Mutating a nanobody against a PepSY domain-containing protein

The target is a PepSY domain-containing protein from Alphaproteobacteria, or possibly one domain of it. All structures and binding effects described here are computed, not measured.

Target sequence: MKKTLLAAIMMLAAVPAFAEPSCNPGAELTPIWQSIKTFEDEGGEVMSFKINGGGCYEIYGKVDGANMEVFFDPNTGEELDRIEA

Starting nanobody (VHH): QVQLQESGGGLVQAGGSLRLSCAASGRTLKGYAMGWFRQAPGKEREFVAAIRWGGAAGYDADSVKGRFAISRDNAKNTVYLQMNSLKPEDTAVYYCAAYRAGTRYYTEENVDYWGQGTQVTVSS

Modelled complex:
């Protein structure tokens, strides 16, 4: 008599973690101060700014007492997403 | 303060469709991930779907994957749940949820604002 043990792996779909946006900077980028101004006009406090590894403009700053990473499309200057740091 | 109001619930036959809407008032939901939960009688409230501000592909619970689609219209400050191929098991009160800004996870513990709920009843 052959005994076959099949381990049923139950893979519950995890609630997806935040995935950083990907950007594709073009030949003409929006001025970085537009994204900074947008963030400050909302009451954000900028602590740093960079162009990140995904090619997005990224502000590290404070919003309503929470530290945030906020991502902007460098081609349009529009916010793509934000995440608690 | 944010107030969330669901609409579009009702009675529908199995195999039918409904579209739920959730309008937000009080302030913009910029930076908020939005979601839907549901609670059937005698059961715990369960996650259904979530969507990010920028419209990144929404996440759907396995029980509704391929049948429900979440979307949002940021100009109208509104989130939708398109519900297709409805089954009696989908009968529940459906709640709109706004997660805290910048949330990493779509669990109830991260919900800042709840709607009042809308009843969906799927008959055989």
């Amino acid at each position: 008599m052959k005994k076959t043990l099949l381990a049923a792996i139950m893979m519950l779909a995890a609630v997806p973690a935040f995935a950083e946006p990907s950007c594709n900077p073009g030949a003409e980028l929006t001025p970085i101060w537009q994204s900074i101004k947008t963030f400050e006009d909302e009451g954000g406090e900028v602590m740093s700014f960079k162009i990140n590894g995904g090619g997005c403009y990224e502000i590290y700053g404070k919003v309503d007492g929470a530290n945030m990473e906020v991502f902007f499309d460098p081609n349009t200057g529009e916010e793509l997403d934000r995440i608690e740091a | 303060q944010v107030q969330l109001q669901e609409s579009g619930g009702g009675l529908v036959q199995a195999g039918g469709s409904l579209r739920l809407s959730c309008a937000a008032s009080g302030r913009t939901l910029k930076g908020y991930a939005m979601g839907w939960f549901r609670q059937a009688p005698g059961k715990e409230r369960e996650f259904v779907a979530a969507i990010r501000w920028g419209g990144a592909a929404g996440y759907d619970a396995d029980s509704v994957k391929g049948r429900f689609a979440i979307s949002r219209d940021n100009a109208k400050n509104t989130v939708y749940l398109q519900m297709n191929s409805l089954k009696p098991e989908d009968t529940a009160v459906y709640y709109c949820a706004a997660y805290r800004a910048g949330t990493r996870y779509y669990t109830e513990e991260n919900v800042d604002y709840w709607g009042q709920g809308t009843q969906v009843t799927v008959s055989s």

Numbering is sequential along each chain, not by an antibody scheme, and residues are the nanobody's unless marked as the target's.

The starting design engages the target with all three binding loops (CDRs). In CDR1, Lys30 forms a salt bridge with target Glu42, on a helix. In CDR2, Arg52 pairs with target Asp81, hydrogen-bonds to the backbone of target Arg82 and rests against target Phe18. In CDR3, Arg100, Gly102 and Arg104 meet a target strand at Ile83 and Glu84. Tyr59, Tyr105 and Tyr106 line a target loop at Pro16 and Ala17. This design is the first lead, and each mutant is built on the current lead and compared with it.

1. The first mutant changes glycine 31 to valine in CDR1, tyrosine 59 to isoleucine in CDR2 and tyrosine 106 to glutamate in CDR3. Gly31 grazes target Arg82, and both tyrosines lie against target Pro16. Predicted affinity decreases sharply, and the mutant is dropped. No reliable binding mode emerges. Aromatic rings stack well on proline, so losing them may matter, but the three effects cannot be separated.

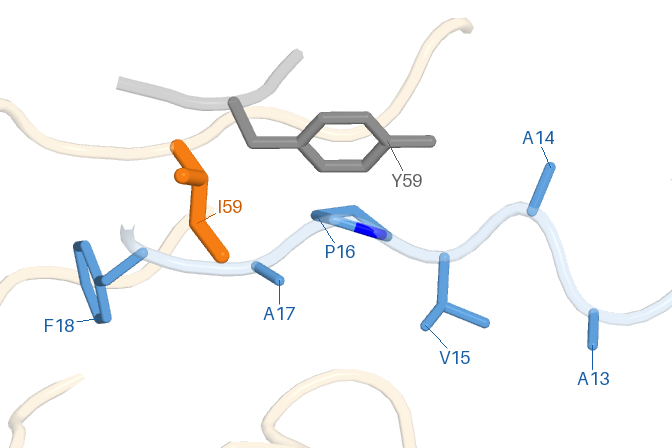
Tyrosine 59 to isoleucine beside target Ala13 through Phe18, with the old side chain gray, the new one orange and target residues blue. Each close-up shows one of several predicted models, with close polar atoms joined by dashes; a bond that most other predictions lack is treated as absent in the text.

2. Tryptophan 53 to serine shrinks a CDR2 residue that lightly brushes target Glu79 and Leu80. The predicted effect is negative, so the starting design stays. The nanobody can no longer be placed with confidence. Such light contacts hardly explain this, though the ring may support the loop in this particular sequence.

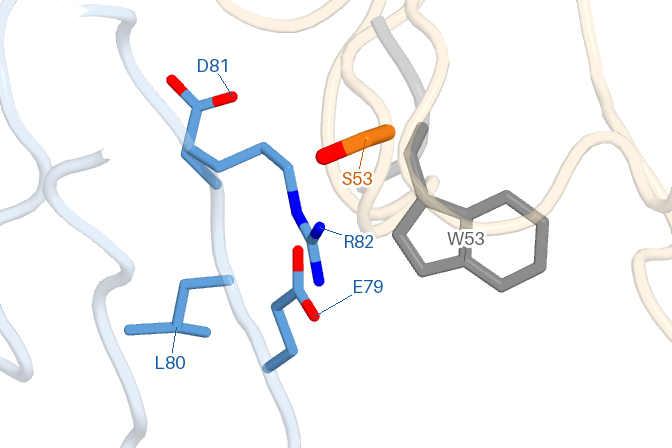
Tryptophan 53 to serine, near target Glu79 through Arg82.

3. Alanine 101 to serine adds a hydroxyl in CDR3, where the alanine just reaches target Met68 and Glu84. The mutation is predicted to strengthen binding, and this mutant becomes the current lead. Ser101 itself only skims those residues and target Arg82. Elsewhere, Arg52 moves its hydrogen bond from the backbone of target Arg82 to that of target Ala19 and meets target Pro21, while Trp53 settles against target Glu79. The benefit may therefore come from a small shift in how the nanobody sits.

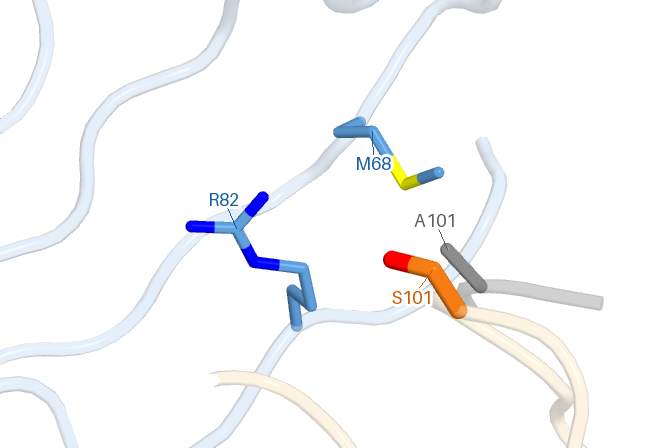
Alanine 101 to serine, with target Met68 and Arg82.

4. Tyrosine 106 to histidine alters a residue that covers target Pro16, Ala17 and Phe18 and shares a backbone hydrogen bond with that proline. Predicted affinity is much lower, and the tyrosine is kept. The mutant has no dependable pose. A smaller, more polar ring probably covers this nonpolar stretch poorly.

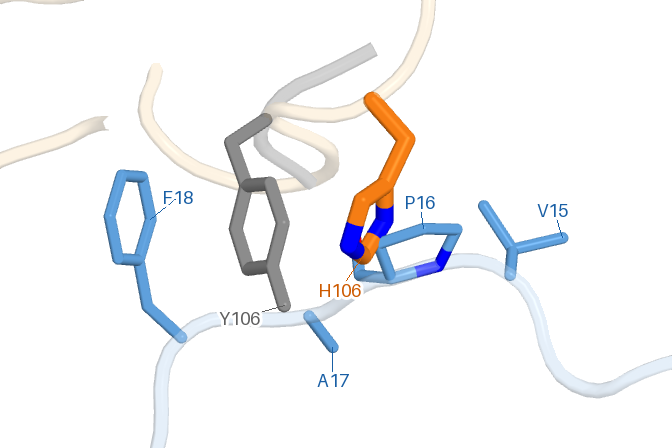
Tyrosine 106 to histidine, overlaid on the earlier pose beside target Val15 through Phe18.

5. This mutant combines glycine 54 to proline in CDR2 with serine 101 to phenylalanine and threonine 103 to aspartate in CDR3. Gly54 makes a backbone hydrogen bond with target Leu80, Ser101 skims target Met68, Arg82 and Glu84, and Thr103 grazes target Phe18. The set is predicted to destabilize the complex greatly and is discarded. Its binding mode is uncertain. Proline restricts the backbone and has no amide hydrogen, which could break the bond at position 54, though the added bulk or charge may also be responsible.

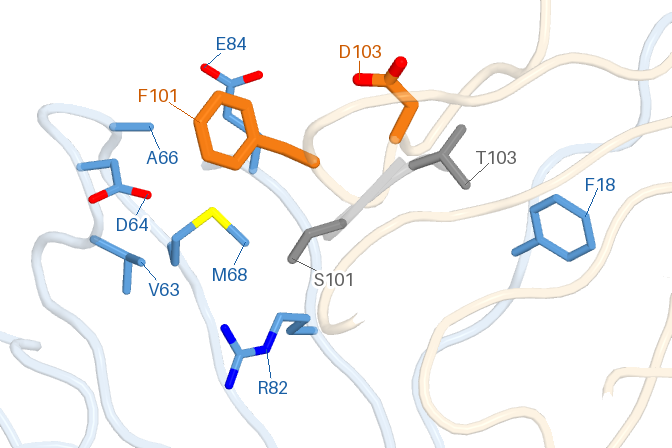
Serine 101 to phenylalanine and threonine 103 to aspartate, near target Phe18, Asp64, Met68, Arg82 and Glu84.

6. Glycine 31 to histidine and alanine 33 to lysine in CDR1 come with tyrosine 105 to valine in CDR3. Gly31 just reaches target Glu79 and Arg82, Ala33 touches target Phe18, and Tyr105 lies on target Val15 and Ala17. Predicted affinity increases, and all three join the current lead. His31 hydrogen-bonds to target Glu42 and Glu79 and leans on target Arg82. Lys33 keeps the contact with target Phe18, bonds to the backbone of target Arg82 and takes over the salt bridge to target Asp81 from Arg52. Val105 fits against target Val15, Pro16 and Ala17. New polar partners for an acidic surface plausibly help, although no single mutation can be credited.

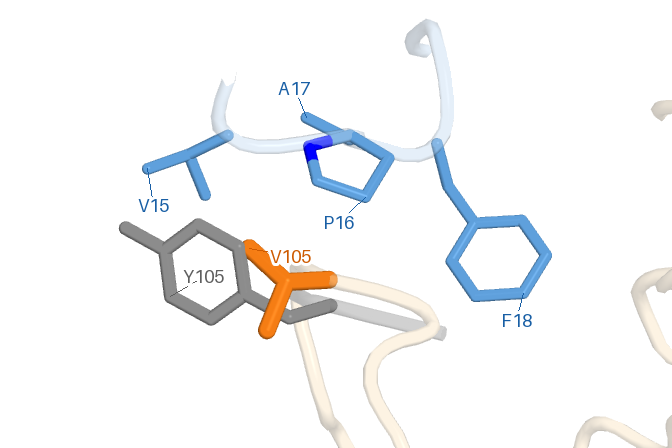
Tyrosine 105 to valine, alongside target Val15 through Phe18.

7. Aspartate 112 to alanine removes a CDR3 charge that has no lasting contact with the target. The predicted effect is strongly negative, leaving the current lead unchanged. No trustworthy pose results, and direct contacts do not explain the loss. The aspartate might help shape CDR3 in this background.

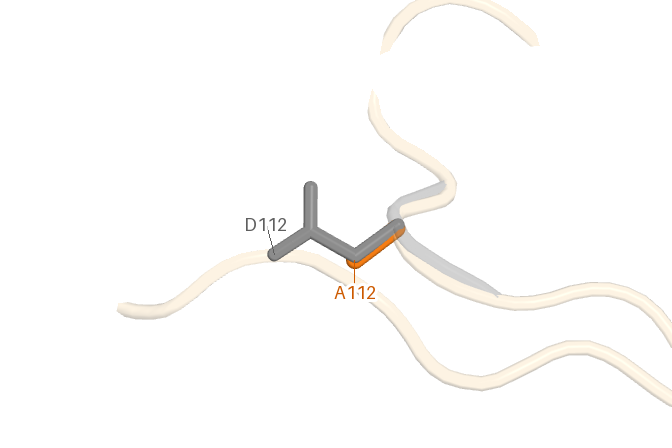
Aspartate 112 to alanine, overlaid on the earlier pose with no target residue close enough to draw.

8. Glycine 58 to proline stiffens CDR2 at a position with no steady hold on the target. Predicted affinity is lower, so the glycine stays. The proline makes no steady contact either, which suggests a cost in backbone shape.

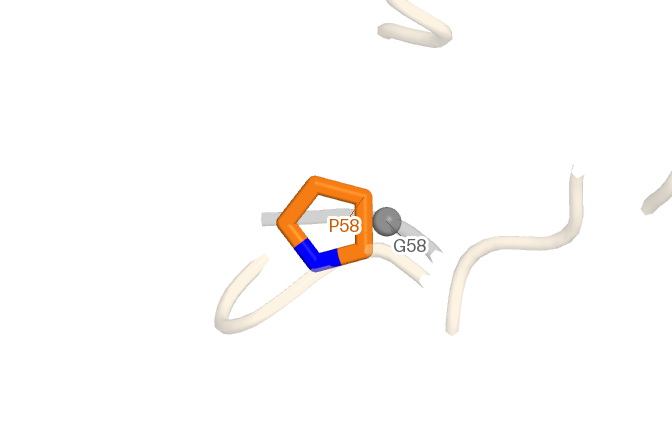
Glycine 58 to proline, with no target residue near enough to show.

9. Tyrosine 106 to tryptophan enlarges the ring lying over target Pro16, Ala17 and Phe18. This is predicted to weaken binding severely and is not kept. The complex has no well-defined arrangement. Since histidine also fares badly, aromatic character alone seems insufficient, and the site probably favors tyrosine's size and shape.

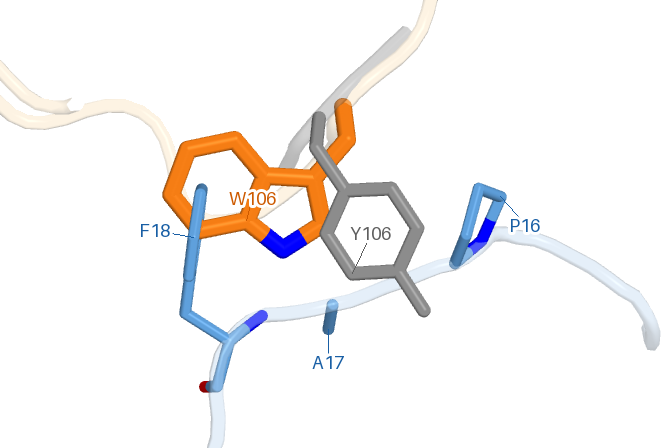
Tyrosine 106 to tryptophan, overlaid on the earlier pose with target Pro16, Ala17 and Phe18.

10. Glycine 102 to aspartate adds a side chain where CDR3 bonds, backbone to backbone, with target Glu84. Predicted affinity decreases steeply, and the glycine remains. No reliable pose is found. The loop may need glycine's flexibility or small size, and a carboxylate beside target Glu84 could add repulsion.

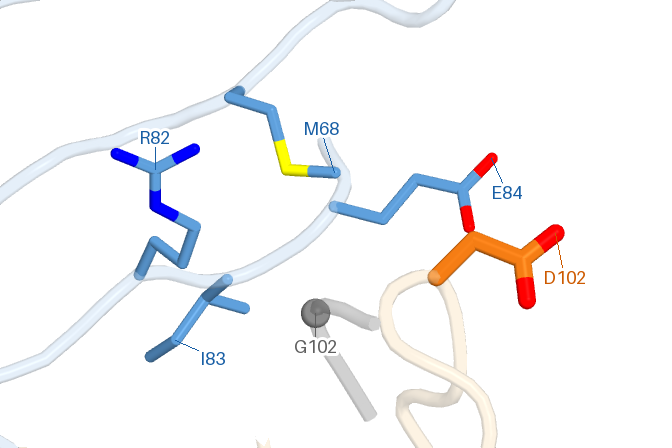
Glycine 102 to aspartate, overlaid on the earlier pose near target Met68 and Arg82 through Glu84.

11. Next come lysine 33 to arginine, arginine 104 to threonine and valine 105 to isoleucine. Lys33 links target Phe18, Asp81 and Arg82. Arg104 lies on target Ile83 and shares a backbone bond with target Phe18, while Val105 touches target Val15 through Ala17. Predicted affinity is far lower, and none is carried forward. The nanobody's placement is unresolved. Threonine may be too short to reach target Ile83, or the two larger residues may crowd their sites.

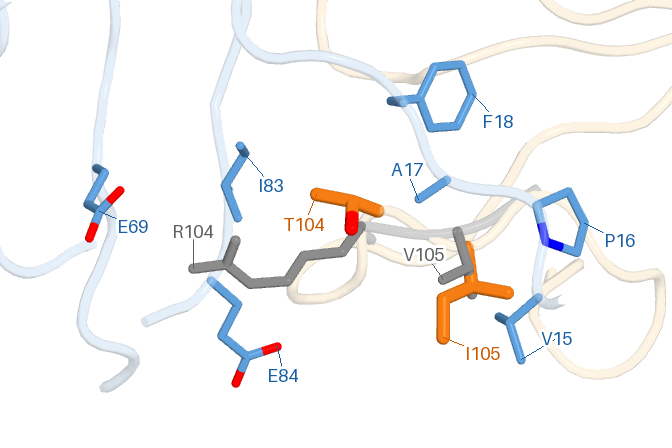
Arginine 104 to threonine and valine 105 to isoleucine, overlaid on the earlier pose near target Val15 through Phe18, Ile83 and Glu84.

12. Tyrosine 59 to phenylalanine accompanies tyrosine 106 to arginine and threonine 107 to serine. Tyr59 now touches target Phe18 and hydrogen-bonds to the backbone of target Ala19. In CDR3, Tyr106 covers target Pro16 through Phe18, and Thr107 meets target Pro16. The combination is predicted to destabilize the complex markedly and is set aside. It yields no clear binding mode. Losing Tyr106 is the likeliest cause, given the single mutants there, but the others may contribute.

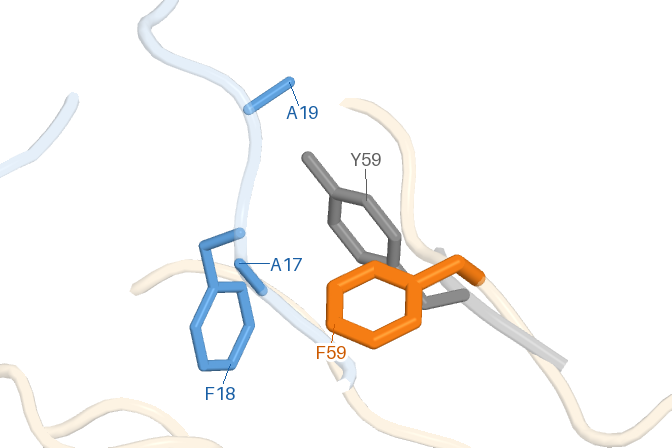
Tyrosine 59 to phenylalanine, overlaid on the earlier pose with target Ala17, Phe18 and Ala19.

13. This mutant carries tryptophan 53 to serine, tyrosine 59 to glutamate and aspartate 112 to alanine. Trp53 rests on target Glu79 and bonds to its backbone, Tyr59 engages target Phe18 and Ala19, and Asp112 has no steady target partner. Predicted affinity is higher, making this the current lead. Ser53 hydrogen-bonds to the backbone of target Leu80 and Asp81, and Arg52 regains its salt bridge with that aspartate. Glu59 and Ala112 make no lasting contact, and Val105 loses target Pro16 and Ala17. A closer polar fit along the target strand may outweigh the losses. Two of these mutations are unfavorable alone in earlier leads, so their effects appear to depend on the surrounding sequence. The contacts do not explain why Ala112 is now tolerated.

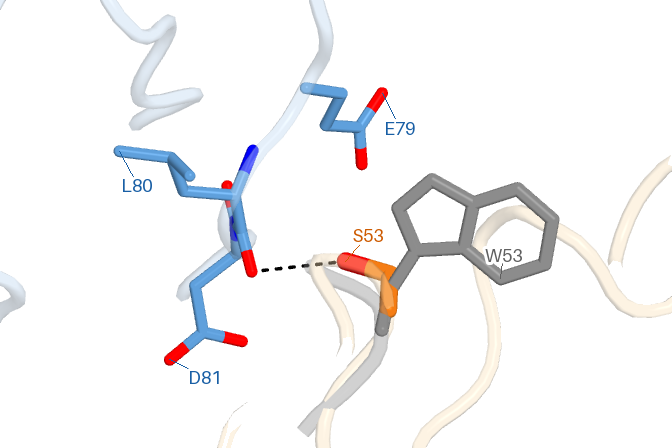
Tryptophan 53 to serine, beside target Glu79, Leu80 and Asp81.

14. Glycine 102 to tyrosine puts a ring on the residue whose backbone pairs with target Glu84. The predicted effect is large and negative, so the current lead stands. Tyr102 keeps the backbone bond and lies against target Met68 and Glu84, but Arg52 leaves target Pro21 and Ser53 loses its bond to target Asp81. As with aspartate, a side chain here may distort the fit, even when it adds local contacts.

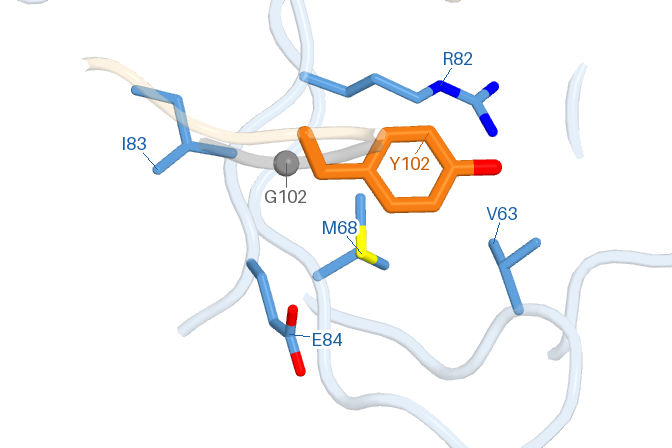
Glycine 102 to tyrosine, among target Val63, Met68 and Arg82 through Glu84.

15. Lysine 30 to aspartate is combined with serine 53 to phenylalanine and arginine 104 to asparagine. Lys30 pairs with target Glu42, Ser53 bonds to target Leu80 and Asp81, and Arg104 contacts target Ala17, Phe18 and Ile83. Predicted affinity decreases greatly, and the mutant is rejected. Asp30 loses the salt bridge, and Phe53 lies along target Glu79 through Arg82 without serine's hydrogen bonds. Asn104 retains target Phe18 and Ile83, and Glu59 now touches that phenylalanine. The extra packing probably cannot repay the lost polar bonds.

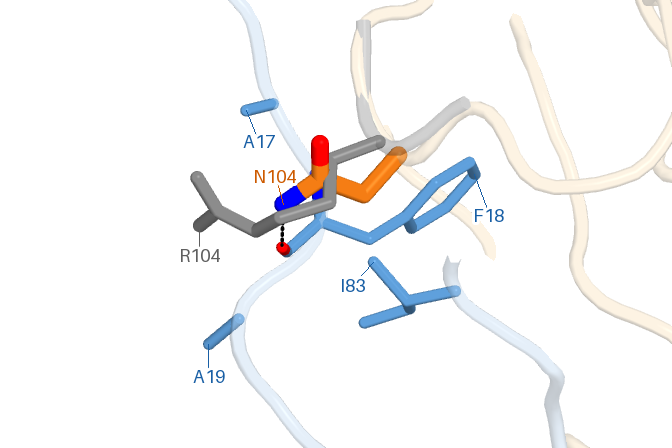
Arginine 104 to asparagine, with target Ala17 through Ala19 and Ile83.

16. Lysine 30 to tyrosine comes with alanine 57 to proline and glycine 58 to phenylalanine. Lys30 bridges to target Glu42, while the two CDR2 residues only brush target Phe18. These mutations are predicted to weaken binding substantially and are not adopted. Tyr30 rests on target Glu79 and bonds to its backbone, but both the salt bridge and His31's bond to target Glu42 disappear. Pro57 and Phe58 make no steady contact. Ser53 and Arg104 gain bonds to target Glu79 and Glu84, respectively. Releasing the target helix may explain the decline, as may strain in CDR2.

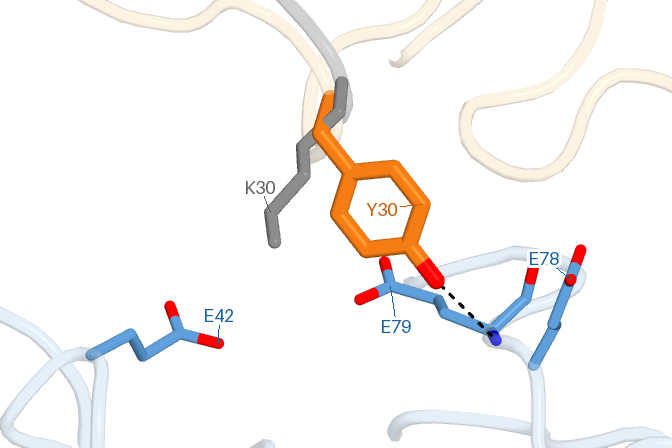
Lysine 30 to tyrosine, near target Glu42, Glu78 and Glu79.

The best design is mutant 13, with a predicted affinity far higher than the starting design's. Its new residues are His31, Lys33, Ser53, Glu59, Ser101, Val105 and Ala112.

Final sequence: QVQLQESGGGLVQAGGSLRLSCAASGRTLKHYKMGWFRQAPGKEREFVAAIRSGGAAGEDADSVKGRFAISRDNAKNTVYLQMNSLKPEDTAVYYCAAYRSGTRVYTEENVAYWGQGTQVTVSS

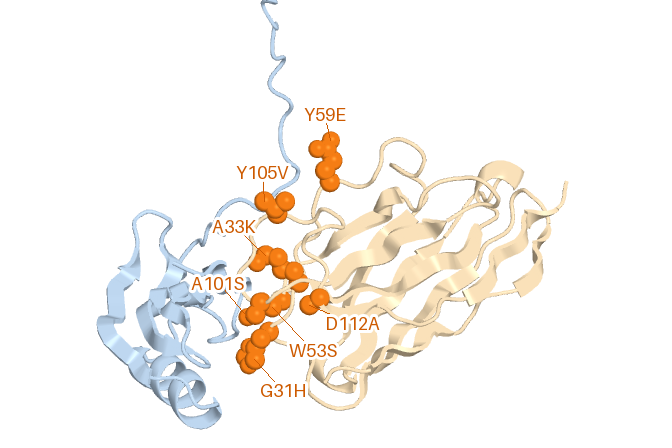
The whole final complex, with the target pale blue, the nanobody pale orange and side chains that differ from the start as orange spheres.

Against this target, the predictions favor positive charges and hydrogen-bond donors facing its acidic Glu42, Glu79 and Asp81. Lys30, His31, Lys33 and Arg52 supply them. In that setting, a small polar Ser53 and the backbone of Gly54 hold the target strand at Leu80 and Asp81, while Gly102 pairs with target Glu84 and serine is preferred to alanine at position 101.

Along the target loop from Val15 to Phe18, the predictions favor closely fitted nonpolar contact, centered on Tyr106 and flanked by Val105 and Thr107. Ala50, Lys33 and Arg52 also close around target Phe18, and Arg104 links the loop to target Ile83.

The predictions argue against replacing Tyr106, adding a side chain at position 102 or putting proline at 58. Less directly, because these mutations are only tested in combination, they also disfavor other CDR2 prolines and the loss of Lys30 or Arg104. Positions 53 and 112 appear to depend on context and are best judged within the whole sequence.